# A nanobody against a CopG family regulator, side chain by side chain

Our starting design was this nanobody: QLQLVESGGGLVQAGGSLRLSCTASGSTYYMGWFRQGPGKEREFVAYINVDGSTTEYADSVKGRFTISRDNAKNTLYLQMNSLKSEDTAVYYCAALPSSGVRYLLVWGKGTRVTVSS

It sat against a CopG family transcriptional regulator from the TACK group, or possibly one domain of it: MSDFKFEVAVEKLDKALPLPRELSEQVKESLGSVSRKILSEMKKEAVQCPVLGRRVPFLQCYACKNFVRRVRGIVYCRGDPLG

The two are predicted to dock like this:
């Protein structure tokens, strides 16, 4: 029995993807001691989200209810509908 | 719950070297070092991503400090060379777990470094 439905590789992008505003505020609040350059680099990691059908920043994926774990550049995703 | 334990702090003369370690109780996505000097706010020191391909340093430590990690041991290192009195601080390890809980940055309790002149 598996606790996930999808394995999704993390991609490194040339340009950061924007976070939705509510997540951007949560990042600022929770990770405010991390430098802006580091946060910009973290936003250059992305996954092709199988539920949304589009590429999203990894930080968005990390905050998603479907996020199970990330190991060796692979995200394990529960795959439940997001609504 | 992810736990972080720092070690390696102590008293060292200016110009000396010290190596800090931080052992995590589980896998992490992000790990970094921070420090808080007397009467100062906590500040960023160094960051390393999960595969070690990207590192970042505060300007004040570039060329003197080196961050590294050993993922097999869930351990983060900070090699500190050419230490100055300004480096006196409590050094904290911080990490995001690989098994996510929304942007919950986990902190160790710190290890004290004192640089004497």
């Amino acid at each position: 029995m598996s606790d996930f439905k999808f394995e999704v590789a993390v991609e490194k992008l040339d340009k950061a993807l924007p976070l939705p505003r509510e997540l951007s505020e949560q990042v600022k609040e929770s990770l405010g001691s991390v430098s802006r350059k580091i946060l910009s680099e973290m936003k250059k990691e992305a996954v092709q989200c199988p539920v949304l059908g589009r590429r999203v920043p990894f930080l968005q994926c990390y905050a998603c209810k479907n996020f199970v774990r990330r190991v060796r550049g692979i995200v394990y995703c529960r795959g439940d509908p997001l609504g | 719950q992810l736990q972080l334990v720092e070690s390696g702090g102590g008293l060292v003369q200016a110009g000396g070297s010290l190596r800090l370690s931080c052992t995590a109780s589980g896998s992490t996505y992000y790990m970094g070092w921070f420090r808080q000097g007397p009467g100062k706010e906590r500040e960023f020191v160094a960051y390393i991503n999960v595969d070690g391909s990207t590192t970042e340093y505060a300007d004040s430590v570039k060329g003197r400090f080196t961050i590294s990690r050993d993922n097999a041991k869930n351990t983060l290192y900070l090699q500190m060379n050419s230490l100055k009195s300004e480096d006196t601080a409590v050094y904290y390890c911080a990490a995001l777990p690989s098994s996510g809980v929304r942007y919950l940055l986990v902190w160790g309790k710190g290890t004290r470094v004192t640089v004497s002149s």

Every structure here was predicted, and every effect rested on the model's assessment of the interface, with nothing measured. Numbering runs sequentially along each chain and follows no antibody scheme.

The binder's long third loop laid Tyr103 against a largely hydrophobic target patch that included Leu23, Val27, Leu31 and Ala63, with a hydrogen bond to the backbone of target Leu59. Binder Leu96 touched target Leu31 and Tyr62. Elsewhere, binder Phe44, Tyr47 and Glu56 gathered around target Ile38, while binder Tyr29 leaned on target Phe58 and Arg70. Each step changed the binder, starting from the best design so far, and was judged against that design.

## The loops facing target Ile38 and Arg70

The first step combined p.Tyr30Arg and p.Ser98Arg, and it underperformed in silico. Binder Tyr30 had made no consistent contact, and Ser98 had only grazed target Tyr62 and Phe67. The variant could not be placed reliably, so the contacts left the result unexplained. The starting design stayed.

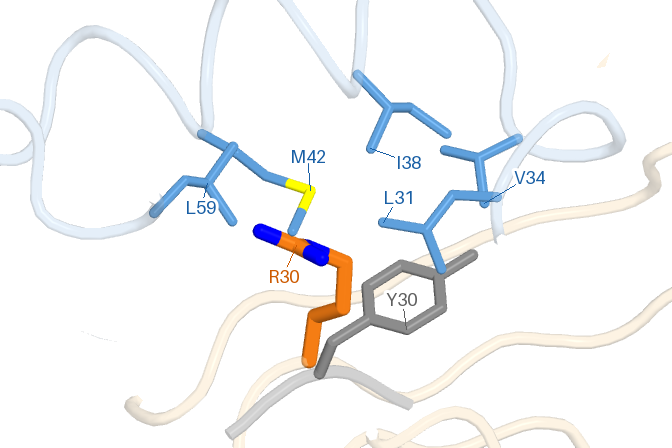
The p.Tyr30Arg change, overlaid on the earlier pose, with the old side chain gray, the new one orange, and target residues including Ile38 and Met42 blue. Dashes in these pictures mark polar contacts in a single prediction; a bond that most other predictions lack is treated as absent in the text.

Next came p.Tyr47Phe with p.Val50Trp, a pair predicted to improve binding greatly. Binder Val50 had scarcely reached target Arg70, whereas tryptophan lay against target Arg70, Arg72 and Gly73 and hydrogen-bonded to Glu45. Binder Phe47, lacking the hydroxyl, kept target Ile38 and added Val34. Either the indole's reach or the more hydrophobic ring may have helped as the pose shifted. Both changes were carried forward.

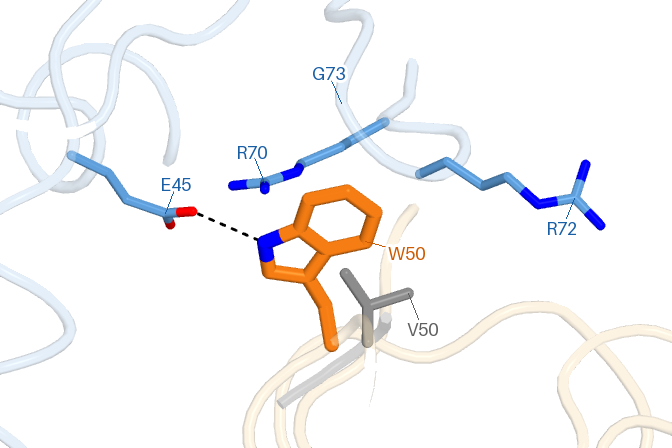
The p.Val50Trp change beside target Glu45, Arg70, Arg72 and Gly73.

With p.Ser27Gln, p.Tyr29Gln and p.Ser99Val, the design underperformed badly in silico. Binder Tyr29 had been resting on target Met42, Phe58 and Arg70 while hydrogen-bonding to Glu45. Glutamine engaged only target Arg70, and the binder moved. Binder position 27 stayed peripheral and position 99 still met target Arg69, which made the missing ring the likeliest cause, though it was not tested alone.

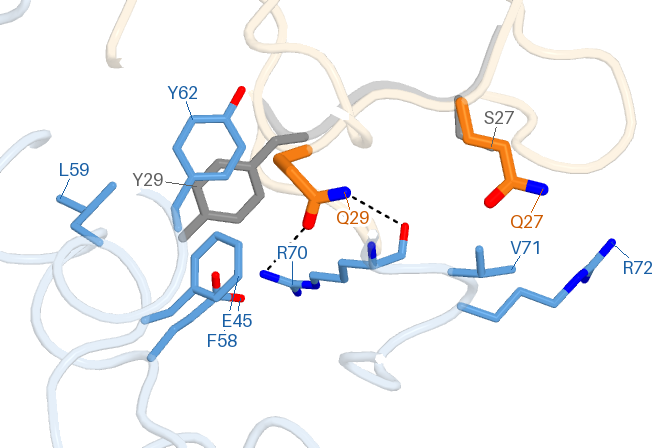
The p.Tyr29Gln and p.Ser27Gln changes near target Glu45, Phe58, Arg70 and Val71.

## The hydrophobic patch around target Leu31 and Tyr62

A step joining p.Trp50Tyr, p.Leu96Trp and p.Tyr103Ala was predicted to be severely damaging. Alanine could not cover the patch that binder Tyr103 had filled, or reach the backbone of target Leu59. Binder Tyr50 also lost the tryptophan's contacts. In the shifted pose, binder Trp96 kept target Leu31 and Met42 and added Tyr62, apparently too little compensation.

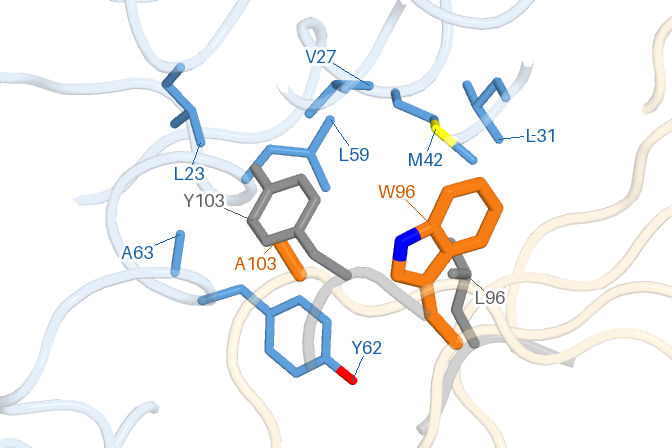
The p.Tyr103Ala and p.Leu96Trp changes among target Leu23, Val27, Leu31, Met42 and Tyr62.

Together, p.Leu96Phe, p.Pro97Asp and p.Leu105Tyr were predicted to impair binding sharply. Binder Leu96 had nestled against target Leu31 and Met42, the backbone of binder Pro97 had bonded to target Tyr62, and binder Leu105 had been marginal. No dependable pose emerged, so crowding by the rings or a poorly placed charge remained conjecture.

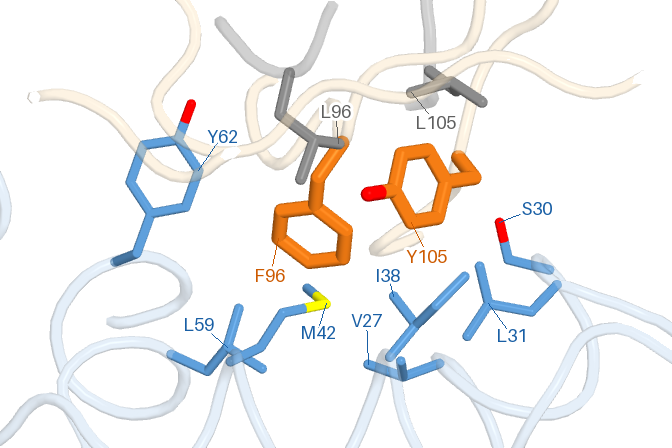
The p.Leu96Phe and p.Leu105Tyr changes with target Ser30, Leu31, Met42 and Tyr62.

The variant carrying p.Thr54Val, p.Leu96Val and p.Tyr103Ala underperformed by a wide margin in silico. Binder Ala103 merely brushed target Tyr62, and the shorter Val96 traded target Leu31 and Met42 for Tyr62. Binder Val54 loosened its contact with target Glu41. Although binder Leu104 picked up part of the patch, an aliphatic neighbor probably could not replace the tyrosine's ring and hydroxyl.

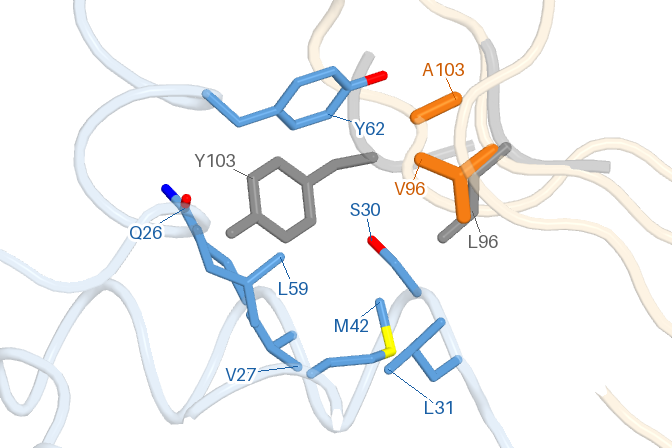
The p.Tyr103Ala and p.Leu96Val changes facing target Val27, Leu31, Met42 and Tyr62.

## The target surface from Lys37 to Glu45

For p.Glu56Tyr with p.Arg102Phe, the prediction was greatly impaired binding. Binder Glu56 had hydrogen-bonded to target Ser35 and lain along Lys37, a natural neighbor for an acid. Tyrosine instead touched target Ile38 and Glu41. Binder Arg102 had bonded to the target backbone at Tyr62 and Cys64, which a phenyl side chain cannot do. Either polar loss could have mattered.

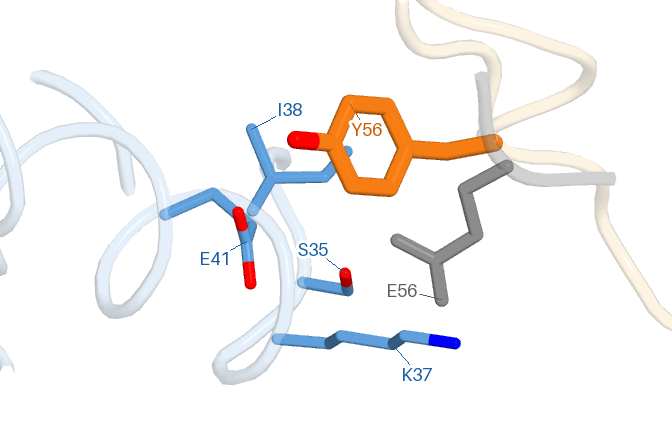
The p.Glu56Tyr change beside target Ser35, Lys37, Ile38 and Glu41.

The following step brought p.Tyr30Asn, p.Trp50Ser and p.Glu56Tyr, and it heavily underperformed in silico. Binder Asn30 largely gave up the tyrosine's packing against target Ile38 and Met42, while binder Ser50 found no lasting partner. Binder Tyr56 bonded to target Glu41 but left Ser35, Lys37 and Ile38. With the pose also moving, no single loss could be blamed.

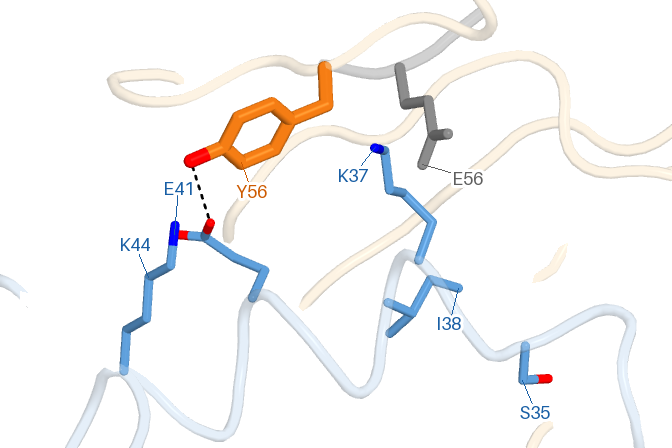
The p.Glu56Tyr change with target Ser35, Lys37, Ile38, Glu41 and Lys44.

Then p.Tyr29Arg, p.Tyr30Trp and p.Ser99Arg were predicted to be highly damaging as a set. Both binder tyrosines had touched target Met42, and the model could not settle on a placement without them. Binder positions 29 and 99 had faced target Arg70 and Arg69 respectively, so repulsion between like charges was a plausible contributor.

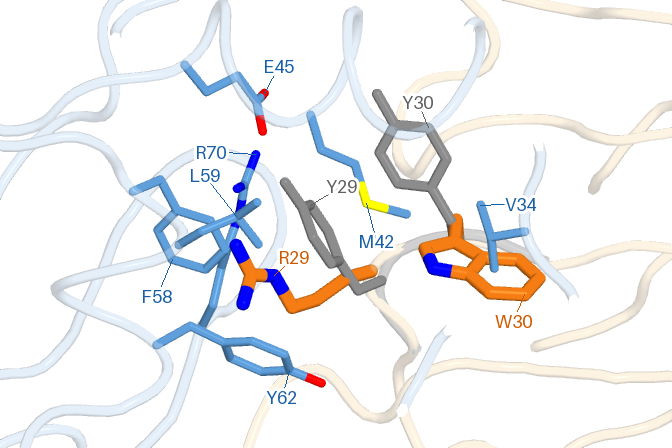
The p.Tyr29Arg and p.Tyr30Trp changes, overlaid on the earlier pose, near target Met42, Glu45, Phe58 and Arg70.

The combination of p.Trp50Ser, p.Pro97Ala and p.Val101Gly outperformed the best design so far in silico. Binder Ser50 replaced the indole's broad contact with a hydrogen bond to target Arg70, so bulk there appeared dispensable. Binder Ala97 lost the proline's backbone bond to target Tyr62, but binder Leu96 and Ser98 now bonded to that residue. Binder Gly101 made only glancing contact. Perhaps a more flexible loop settled better. All three changes were kept.

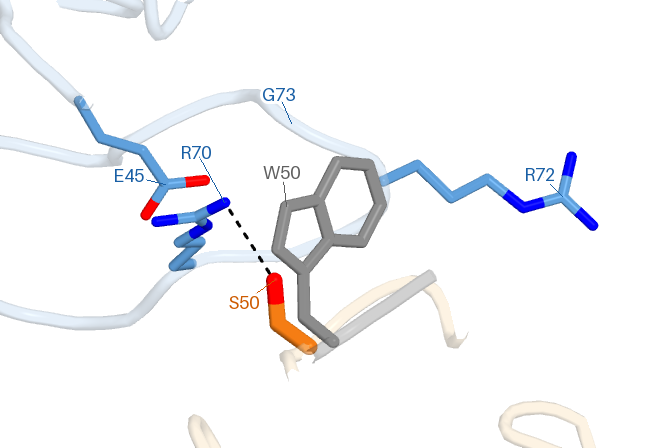
The p.Trp50Ser change against target Glu45, Arg70, Arg72 and Gly73.

On that background, p.Tyr30Asn, p.Ser50Ala and p.Leu96Ile were predicted to impair binding. Binder Ala50 had no hydroxyl to offer target Arg70. Binder Asn30 still reached target Ile38 and Met42, and binder Ile96 exchanged packing on target Tyr62 for Val34 while keeping its backbone bond. The lost hydroxyl or the smaller side chain at position 30 may have been the cost.

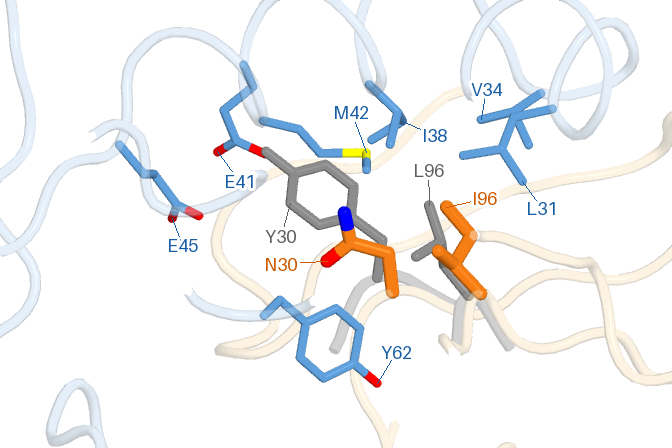
The p.Leu96Ile and p.Tyr30Asn changes among target Leu31, Val34, Ile38, Met42 and Tyr62.

## The third loop along target Gln26 to Leu31

A design with p.Ser98Tyr, p.Tyr103Trp and p.Leu104Ile underperformed dramatically in silico. Binder Trp103 kept much of the patch but lost target Leu23, Ala63 and the bond to the Leu59 backbone. Binder Tyr98 gave up the serine's bond to the backbone of target Tyr62, while binder position 104 remained marginal. Larger rings seemed a poor exchange for well-placed hydroxyls.

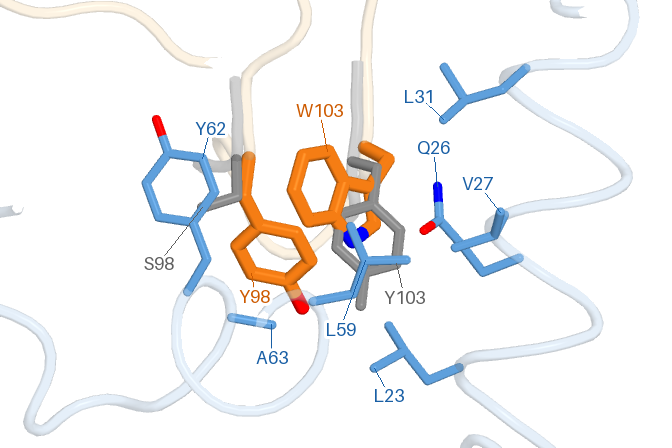
The p.Tyr103Trp and p.Ser98Tyr changes beside target Leu23, Leu59, Tyr62 and Ala63.

The next set, p.Asp51Asn, p.Leu104Phe and p.Leu105Asp, was predicted to be advantageous. Binder Leu105 had touched target Leu31 and Val34, whereas aspartate lay against target Ser30 and Leu31 and hydrogen-bonded to the latter's backbone. Carboxylates pair well with exposed backbone amides, which may have helped. Binder Asn51 lost a salt bridge to target Lys12, and binder Phe104 made no persistent contact. As the pose shifted, binder Tyr30 took over from Tyr29 in bonding to target Glu45. This became the best design so far.

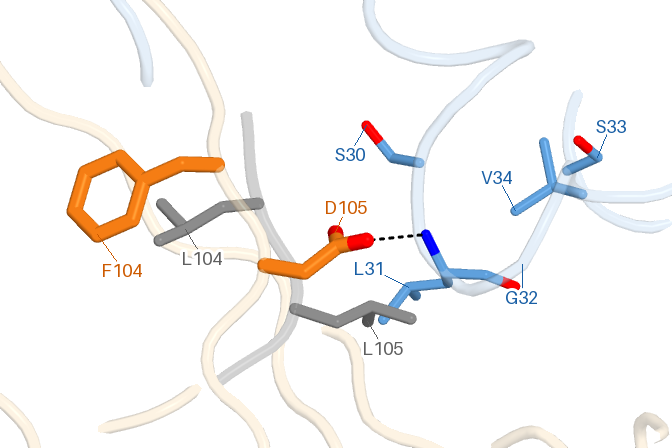
The p.Leu105Asp and p.Leu104Phe changes along target Ser30 through Val34.

## Across the face, from target Lys37 to Tyr62

Introducing p.Tyr30Asn, p.Glu56Tyr and p.Ser98Pro was predicted to impair binding severely. Binder Tyr30 had by now been packing against target Met42, Phe58 and Leu59, binder Glu56 had formed a salt bridge with target Lys37, and binder Ser98 had bonded to target Tyr62. The changes removed a ring, a charge and a hydroxyl, but no trustworthy pose showed which mattered.

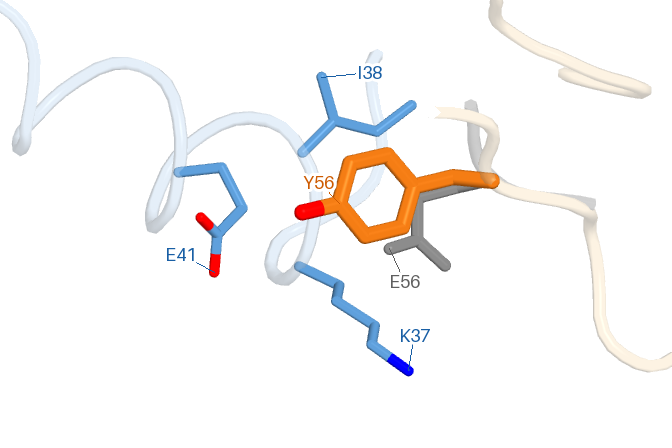
The p.Glu56Tyr change near target Lys37, Ile38 and Glu41.

With p.Tyr30Met, p.Ala95Trp and p.Gly101Trp, the nanobody greatly underperformed in silico. Methionine lacked the hydroxyl suited to target Glu45. Binder Ala95 had just skimmed target Leu31, as binder Gly101 had target Leu23, Gln26 and Ala63. Tryptophans may have been too large there, although the placement was too uncertain to tell.

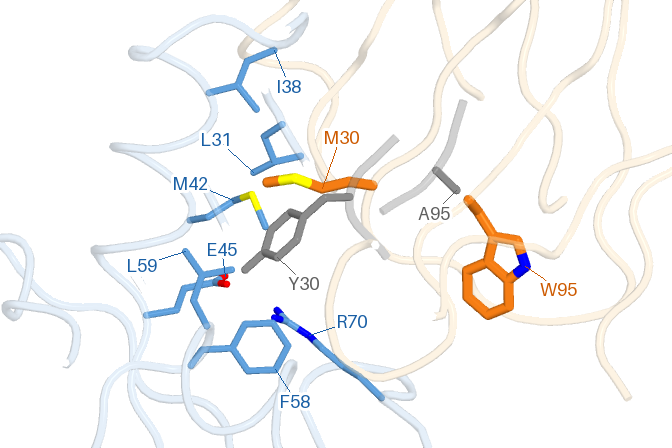
The p.Tyr30Met and p.Ala95Trp changes with target Leu31, Met42, Glu45 and Phe58.

Another step made p.Tyr30Val, p.Phe47Tyr and p.Ser50Trp, and was predicted to be very damaging. Binder Phe47 had rested on target Ile38 and Met42, while binder Ser50 had hardly touched target Arg70. No convincing pose was found. Since binder Tyr47 and Trp50 had each been accommodated earlier, suspicion fell on losing Tyr30, though the surroundings had changed since then.

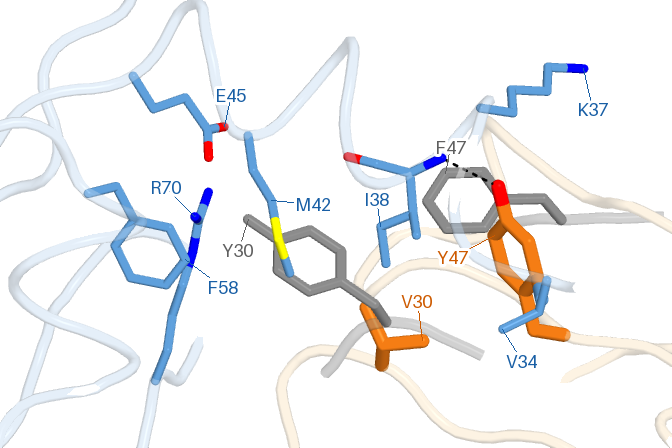
The p.Tyr30Val and p.Phe47Tyr changes facing target Val34, Ile38, Met42 and Glu45.

The pair p.Glu56Tyr and p.Ser98Pro underperformed by a long way in silico, even with binder Tyr30 intact. Binder Tyr56 gained a hydrogen bond to target Glu41 but forfeited the salt bridge to Lys37. Binder Pro98 touched target Tyr62 and Ala63, yet proline cannot donate a hydrogen bond. The binder shifted, and the added packing apparently did not repay those polar losses.

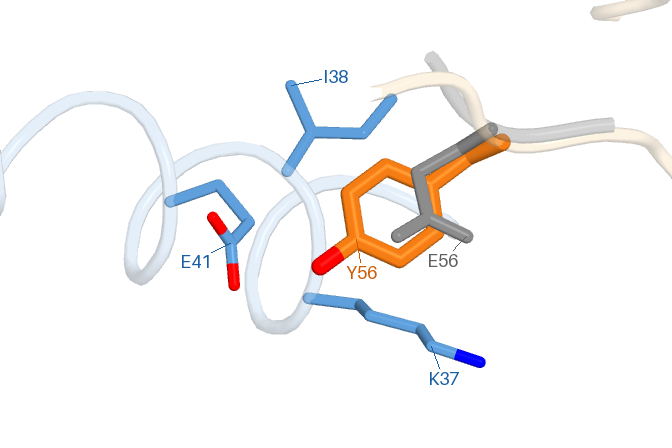
The p.Glu56Tyr change alongside target Lys37, Ile38 and Glu41.

The changes p.Thr54Leu, p.Arg102Asn and p.Tyr103Phe were predicted to impair binding greatly. Binder Phe103 preserved the ring's packing but lost the bond to the backbone of target Leu59. Binder Leu54 likewise kept target Glu41 but lost the bond to Lys12, while binder Asn102 drew closer to target Gln26. The missing hydroxyls offered a likely explanation, though neither was tested separately.

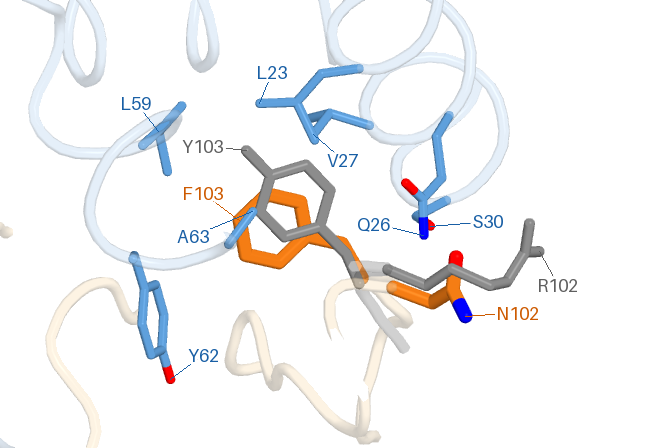
The p.Tyr103Phe and p.Arg102Asn changes among target Leu23, Gln26, Val27, Leu59 and Tyr62.

## The whole interface

The best design overall carried p.Tyr47Phe, p.Val50Ser, p.Asp51Asn, p.Pro97Ala, p.Val101Gly, p.Leu104Phe and p.Leu105Asp. It far outperformed the start in silico, with a confidently predicted interface.

Its sequence was: QLQLVESGGGLVQAGGSLRLSCTASGSTYYMGWFRQGPGKEREFVAFINSNGSTTEYADSVKGRFTISRDNAKNTLYLQMNSLKSEDTAVYYCAALASSGGRYFDVWGKGTRVTVSS

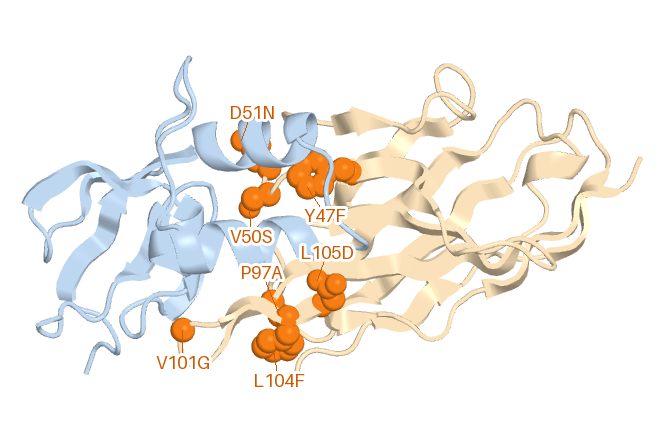
The final complex, with the target pale blue, the binder pale orange, and side chains that differ from the start as orange spheres.

So what did this target want from a binder? Because changes always came in groups, each preference is an inference. The predictions favored tyrosine at binder position 103, with its ring on target Leu23, Val27 and Ala63 and its hydroxyl at the Leu59 backbone. They also favored tyrosines at binder positions 29 and 30, spanning target Met42, Phe58, Tyr62 and Arg70 and bonding to Glu45. Hydrophobic support came from binder Phe44 and Phe47 on target Ile38, and from binder Phe34 and Leu96 on target Leu31.

Around that core, the predictions favored specific polar partners: binder Glu56 for target Lys37, binder Thr54 for target Lys12, and binder Ser98 and Asp105 for the target backbone at Tyr62 and Leu31. Small residues sufficed at binder positions 50, 97 and 101. The predictions went against combinations that stripped away the key tyrosines or their hydroxyls, added arginine near target Arg69 and Arg70, swapped the acid at binder position 56 for tyrosine, or put large rings at binder positions 95, 96 and 98.